Student: The target is a rhodanese-related sulfurtransferase from Rhodobacterales, possibly just one domain of it, and the binder is a nanobody.

Target sequence: MTNYQLPNISAEDAIAALNTSQPPVLIDVRKEQARGAIGVQGAIWINPMTLDHQQASAMPRGSTLIYCVHGHEVSQFACALARIHGVDAKYVIGGFAALAATGARMEDFA

Starting nanobody: EVQLVESGGGLVQAGGSLRLSCVASGITLGNHVTAWYRQPPGNERDWVATIHRPRTDIADSVKGRFTVSRDNAKNTLYLQMNSLEPEDTATYYCWDLQTQIWGQGTLVTVSS

In silico complex, binder last:
């Protein structure tokens, strides 16, 4: 029996892709209370509690990486929703925690 | 506060061209994901185009005829519409993903 998984990417490969001349779009779907003051540089935050088909319909269609805190339900939901609208989306295995541990560049929010 | 203001709509004959503008205030569009939607009379809003640094995405129904661009110095989003058809008649709205703010819309009427 084959386990289905949505398209995904390791933190190492995500960081490598982000450092290219044509990086993927990076979307942060951590719940507002879980974000803290720091996120991966260049990420676009989308509130997962309000994410719906209308927001997903406007997402960029190219390579898009989506992360939540640990790469579980929230980023996988966002990834599945984005893919329904034709986005080439992958979720990041291990989420923000893995990206931070692997050395992703960070930026502060106010 | 954030505002998006569309302009450039009007009456145009089939086969003609029109360029819509959406001027943003209260935000700098830089890294924002912004989009055009349209609402034909009596119908729901349909996605038309998205732009996010330098990538653009265009709905299949208008691909090859419409293009989207942005002038960051003017903080303005554009929709270039060519080879217009009567079914392109709609109110066109710009929208910002991060703020979820809509513009007021600009009416485009394409006559045969």
């Amino acid at each position: 029996m084959t386990n289905y998984q949505l398209p995904n990417i390791s933190a190492e490969d995500a960081i490598a892709a982000l450092n290219t001349s044509q990086p993927p779009v990076l979307i942060d779907v951590r719940k507002e209370q879980a974000r803290g003051a720091i996120g991966v540089q260049g990420a676009i935050w989308i509130n997962p509690m309000t994410l719906d088909h209308q927001q997903a319909s406007a997402m960029p269609r190219g390579s898009t990486l989506i992360y939540c805190v640990h790469g579980h339900e929230v980023s996988q939901f966002a990834c599945a929703l984005a893919r329904i609208h034709g986005v080439d989306a992958k979720y990041v295995i291990g989420g923000f925690a893995a990206l931070a541990a692997t050395g992703a560049r960070m930026e502060d929010f106010a | 506060e954030v505002q998006l203001v569309e302009s450039g709509g009007g009456l145009v004959q089939a086969g003609g061209s029109l360029r819509l503008s959406c001027v943003a205030s209260g935000i700098t569009l830089g890294n924002h994901v912004t989009a055009w939607y349209r609402q034909p009379p009596g119908n729901e809003r349909d996605w038309v185009a998205t732009i996010h640094r330098p990538r653009t995405d265009i709905a299949d129904s208008v691909k090859g005829r419409f293009t989207v661009s942005r002038d960051n110095a003017k903080n303005t989003l554009y929709l270039q519409m060519n080879s217009l058809e009567p079914e392109d008649t709609a109110t066109y709205y710009c929208w910002d993903l991060q703020t979820q703010i809509w513009g007021q819309g600009t009416l485009v009427t394409v006559s045969s």

Where does it sit on the target?

Tutor: It covers a hydrophobic patch formed by the target's V25, I44, I46 and P60, flanked by a helix carrying Q54, Q55 and A58 and a loop through R61 and G62. Numbering runs sequentially along each chain, not by an antibody scheme. All structures and outcomes here are computed, and none is measured. Each variant is compared with the parent, the best design so far.

Student: What do N31→R and V33→I do in the nanobody's CDR1?

Tutor: Predicted binding is improved. N31 only grazes the target, whereas arginine forms a salt bridge with its E107. Isoleucine keeps valine's contact with the target's P60 and adds I44. Elsewhere, the binder's R55 gains hydrogen bonds to the backbone of target P23 and S63, while framework Y37 and W47 lose contacts. Either swap could be responsible, and both enter the parent.

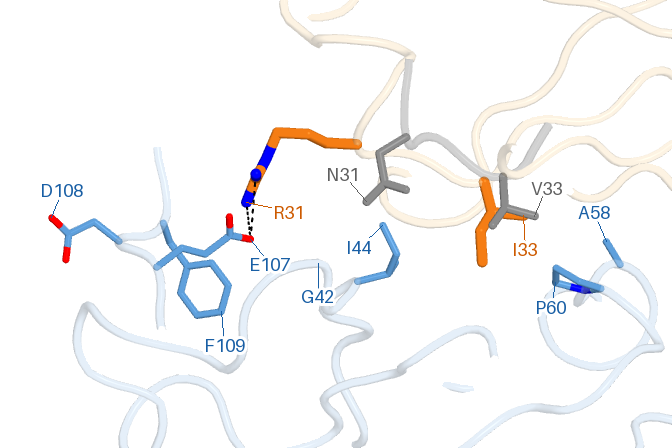
N31→R and V33→I near the target's I44, P60 and E107, with old side chains gray, new ones orange and target residues blue. The close-ups each come from a single predicted structure, whose polar contacts are dashed; a bond that most other predictions lack is treated as absent in the text.

Student: What about Q100→K in CDR3?

Tutor: It improves predicted binding greatly. The glutamine contacts only the target's Q55. Lysine gives up the hydrogen bond there but still lies against it, hydrogen-bonds to the backbone of target T50, and forms a salt bridge with target D52. A long, positive side chain seems well matched to this acidic spot. K100 is carried forward.

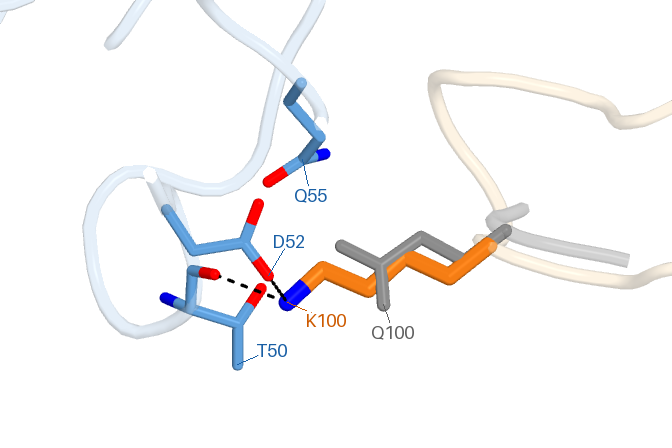
Q100→K with the target's T50, D52 and Q55.

Student: And R31→H together with L97→G?

Tutor: Predicted binding is sharply reduced. In the parent, R31 pairs with the target's E107, and CDR3's L97 nestles among target I46, Q55, A58 and M59. The variant cannot be placed reliably, so its contacts are unknown. Histidine is mostly neutral and glycine has no side chain, so both interactions may suffer.

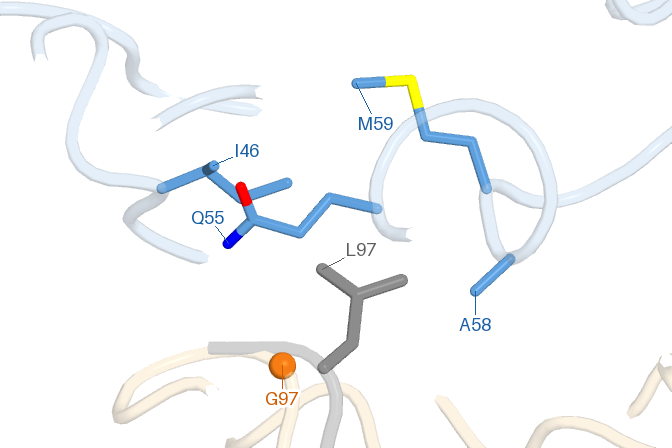
L97→G with the target's I46, Q55, A58 and M59.

Student: Suppose R55→H in CDR2 comes with K100→E?

Tutor: That also reduces predicted binding greatly, leaving no dependable model of the complex. The parent's R55 rests on target V25 and G62 and bonds to the S63 backbone, which shorter histidine may not reach. Glutamate would put a negative charge near target D52. Repulsion is plausible, but the swaps cannot be separated.

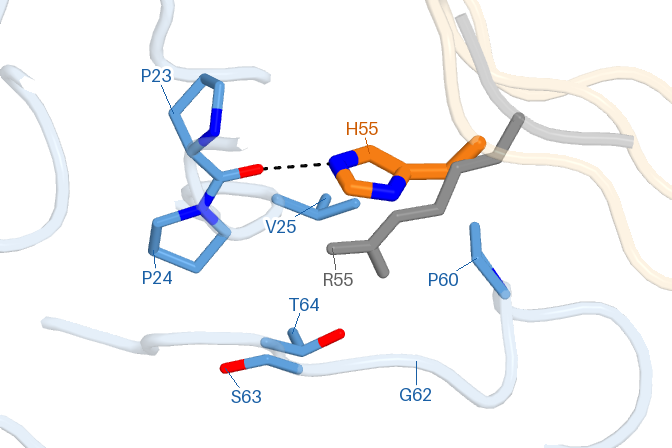
R55→H with the target's P23, V25, G62 and S63.

Student: How does R31→S with L97→Y fare?

Tutor: Predicted binding is much reduced, and again the binding position is uncertain. Serine cannot form a salt bridge with the target's E107, and tyrosine may be too bulky for leucine's place between target I46 and the helix.

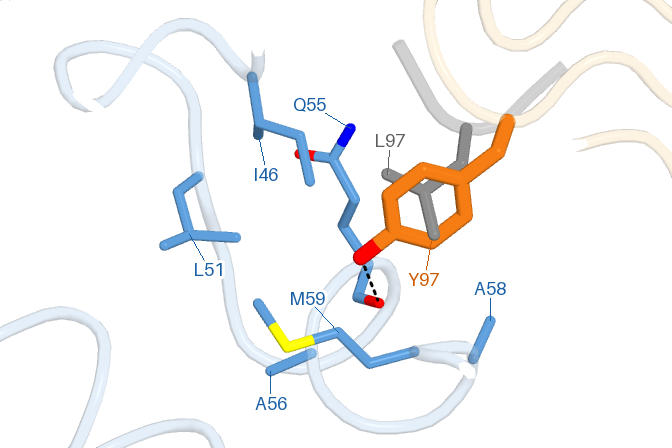
L97→Y with the target's I46, Q55, A58 and M59.

Student: What if R31→N is paired with D57→V in CDR2?

Tutor: There is a large reduction in predicted binding. Restoring asparagine removes the salt bridge to target E107. Valine lies against target P60 and R61, but cannot make aspartate's hydrogen bond to the R61 backbone. Each swap costs a polar interaction, so both may contribute.

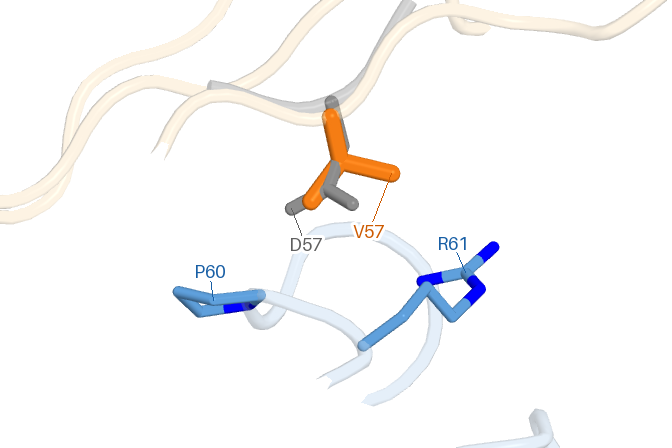
D57→V with the target's P60 and R61.

Student: What does I33→F do alone?

Tutor: It reduces predicted binding substantially. Phenylalanine keeps the target's I44 and P60 and also reaches V25, I27 and I46. However, the binder's H52 loses target I44, and its R55 loses V25. The ring probably crowds its neighbors off the patch, so touching more residues need not mean a better fit.

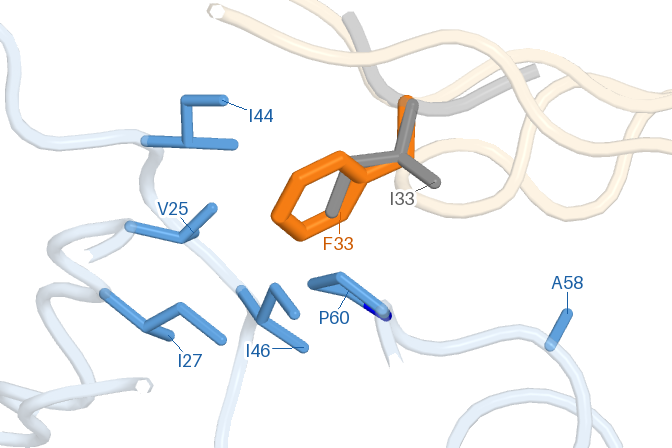
I33→F with the target's V25, I27, I44, I46 and P60.

Student: And R31→K with L97→F?

Tutor: Predicted binding is heavily reduced. Lysine keeps the charge but misses the salt bridge to target E107. Phenylalanine contacts the same residues as leucine, yet the binder's T50 loses its hydrogen bond to the target's A58 backbone, and K100 no longer rests on target T50. The ring may shift the interface, though the lysine could matter too.

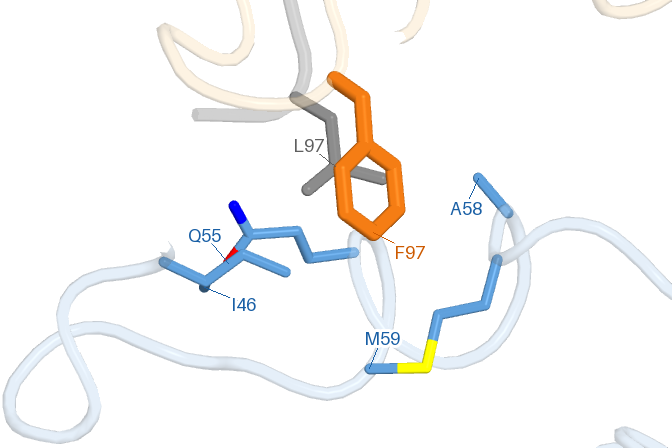
L97→F with the target's I46, Q55, A58 and M59.

Student: What happens with T50→G in the binder's CDR2?

Tutor: Predicted binding is reduced, though less severely. Threonine hydrogen-bonds to the backbone of target A58, while glycine makes no lasting contact. The binder's R55 also slips off target V25. The threonine hydroxyl appears to be a useful anchor.

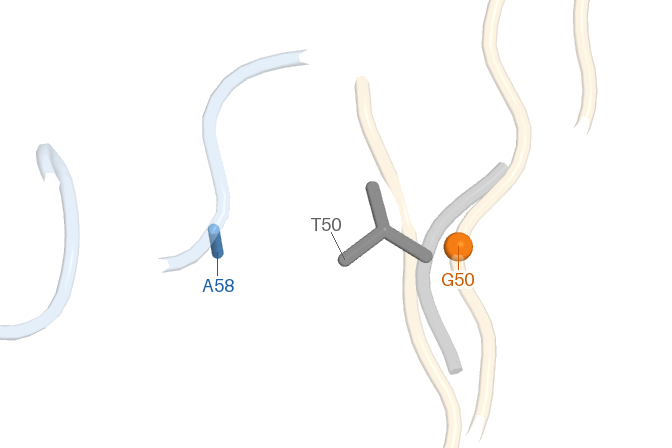
Binder T50→G with the target's A58.

Student: How about W95→L in CDR3?

Tutor: The reduction in predicted binding is large. Tryptophan spreads across the target helix at Q54, Q55 and A58, whereas leucine just brushes A58. Framework Y37 regains contacts with that helix, evidently without compensating, and K100 stops resting on target T50. This surface seems to need a broad side chain.

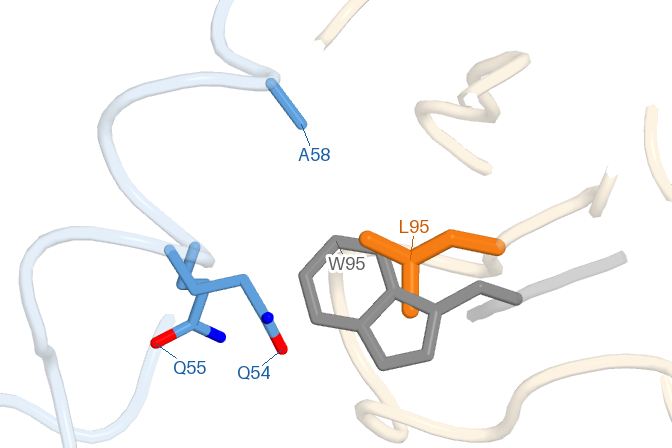
W95→L with the target's Q54, Q55 and A58.

Student: And the binder's T50→Y?

Tutor: Predicted binding is strongly reduced. Tyrosine leans on target A58 but loses the backbone hydrogen bond. The binder's P54 gains contacts, while its H52, R55 and W95 come away from target I44, V25 and Q55, respectively. Glycine and tyrosine both forfeit the bond, and tyrosine's bulk probably adds disruption.

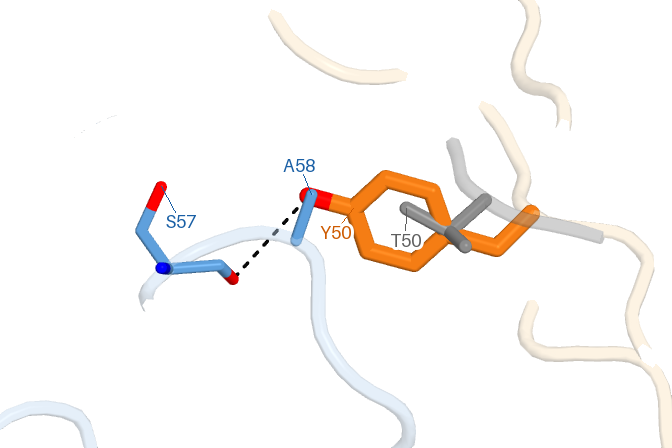
Binder T50→Y with the target's S57 and A58.

Student: What comes of I33→L with L97→S?

Tutor: The pair greatly reduces predicted binding. Leucine at 33 holds target I44 but lets go of P60. Serine keeps the main-chain hydrogen bond from 97 to target Q55 and none of the hydrophobic packing. The binder's Q98 also loses I44. A new salt bridge from its R53 to target E107 apparently cannot offset the thinner packing.

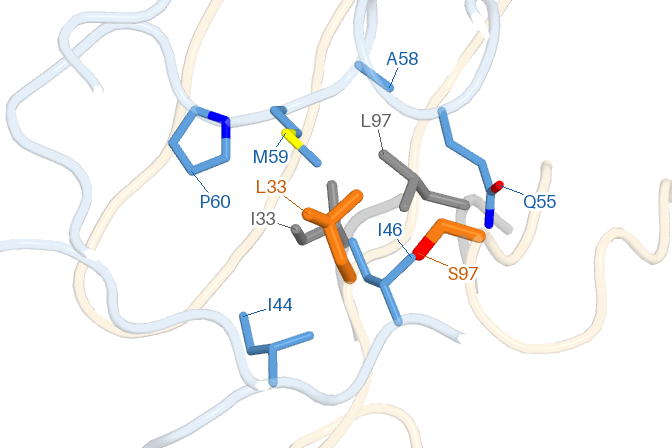
I33→L and L97→S with the target's I44, I46, Q55, A58, M59 and P60.

Student: What about R31→I with L97→N?

Tutor: Predicted binding is reduced by a wide margin. Isoleucine loses the salt bridge to target E107. Asparagine adds hydrogen bonds to target Q55 but abandons I46, A58 and M59. The binder's I33, T50 and H52 shed contacts too, although R53 gains some. Polar bonds may be a poor substitute for leucine's packing, but this pair cannot establish that.

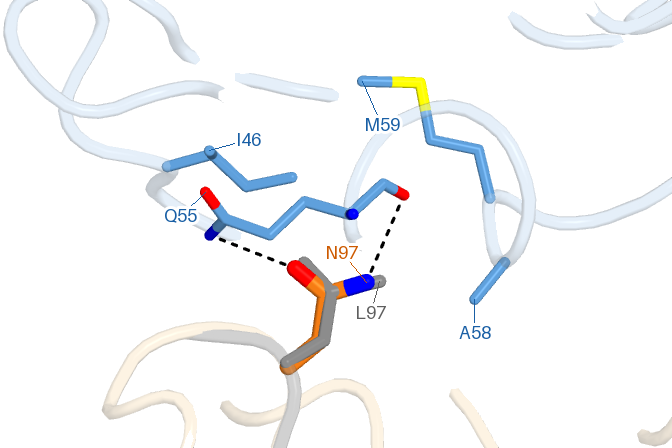
L97→N with the target's I46, Q55, A58 and M59.

Student: What does H32→F do in CDR1?

Tutor: It leaves predicted binding much reduced. Histidine only skims target I44, phenylalanine makes no persistent contact, and the binder's Q98 even gains a hydrogen bond to the target's W45 backbone. The contacts do not explain the loss. Perhaps H32 helps shape the loop.

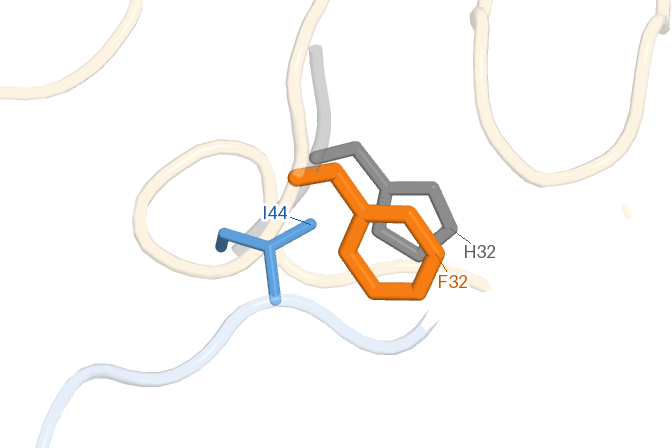
H32→F with the target's I44.

Student: And H52→Y with D57→N, both in CDR2?

Tutor: Predicted binding is improved. Tyrosine covers target V25, I44 and P60 as histidine does, perhaps more fully. Asparagine keeps the hydrogen bond to the target's R61 backbone and adds contact with P60, while the binder's R55 gains its own bond to that backbone. Neither swap can be credited alone, and both join the parent.

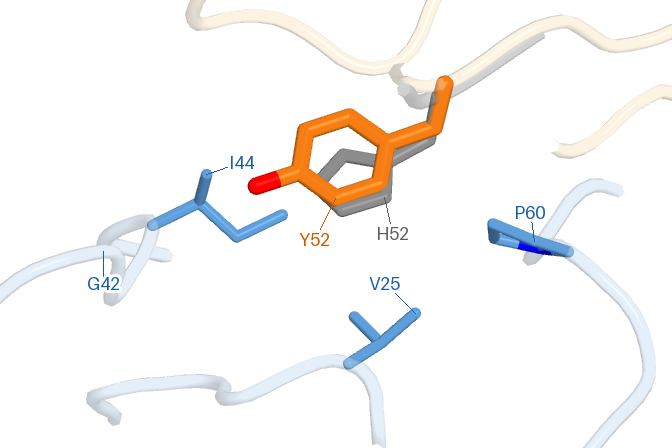
H52→Y with the target's V25, G42, I44 and P60.

Student: How does L97→H do on this parent?

Tutor: Predicted binding is drastically reduced, and no convincing docking emerges. This isolates position 97, where leucine packs against target I46, Q55, A58 and M59. A polar, rigid ring probably fits that largely hydrophobic hollow poorly. It also suggests that losing leucine contributes to the earlier paired results.

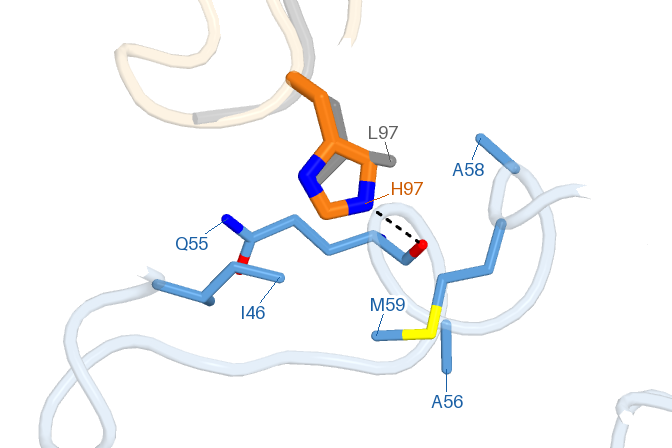
L97→H with the target's I46, Q55, A58 and M59.

Student: What about Y52→E with R53→K?

Tutor: Together they reduce predicted binding greatly. Glutamate touches the same target residues as tyrosine, and lysine, like arginine, only grazes target G42, so the contacts alone give no explanation. Burying a charge against the target's V25, I44 and P60 is a likely cost, though the swap at 53 may contribute.

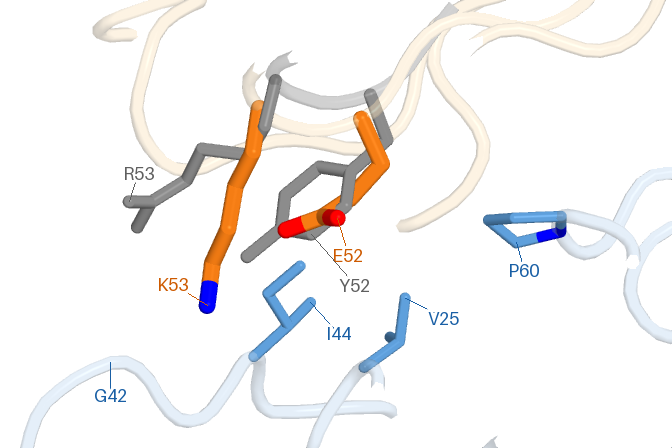
Y52→E and R53→K with the target's V25, G42, I44 and P60.

Student: And R31→G by itself?

Tutor: Predicted binding is reduced, but not drastically. The salt bridge to target E107 disappears, and glycine scarcely meets target I44. That supports a real contribution from arginine. The loss is milder than in the paired variants that replace R31, hinting that their other swaps do damage too.

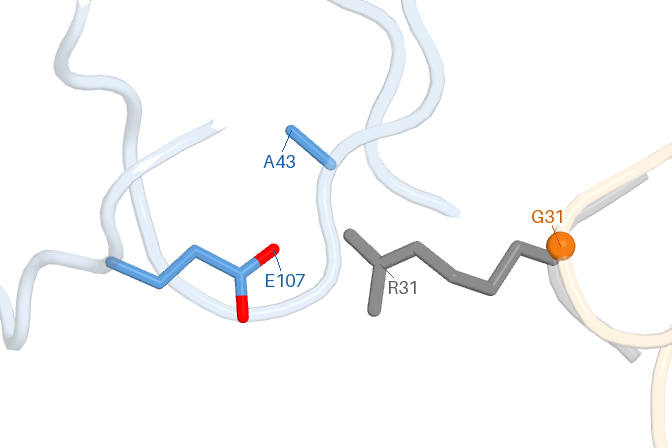
R31→G with the target's A43 and E107.

Student: Which design comes out best overall?

Tutor: The one carrying N31→R, V33→I, H52→Y, D57→N and Q100→K. Its predicted binding is greatly improved over the start, and its interface is modelled with confidence.

Final nanobody: EVQLVESGGGLVQAGGSLRLSCVASGITLGRHITAWYRQPPGNERDWVATIYRPRTNIADSVKGRFTVSRDNAKNTLYLQMNSLEPEDTATYYCWDLQTKIWGQGTLVTVSS

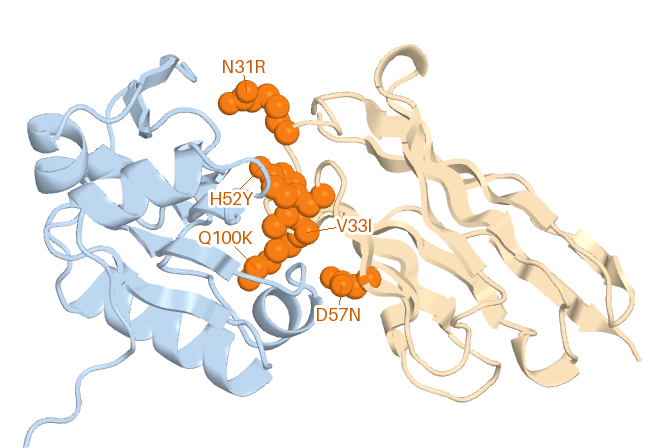
The whole final complex, with the target pale blue, the binder pale orange and side chains that differ from the start as orange spheres.

Student: So what does this target want from a binder?

Tutor: The predictions favor well-fitted hydrophobic packing with positive charges at its edges. On the binder, that means I33 and an aromatic Y52 over the target's I44 and P60, L97 between target I46 and the helix, and broad W95 along that helix. K100 pairs with target D52, the clearest single gain, and R31 pairs with target E107. The binder's T50, R55 and N57 supply hydrogen bonds to the target's backbone around A58, R61 and S63.

The predictions disfavor bulky rings at binder positions 33 and 50, phenylalanine at 32, glycine at 31 or 50, a smaller residue at 95, and histidine at 97, where every variant that drops leucine fares much worse. Negative charges at 52 and 100 also look unfavorable, though that evidence comes only from paired swaps.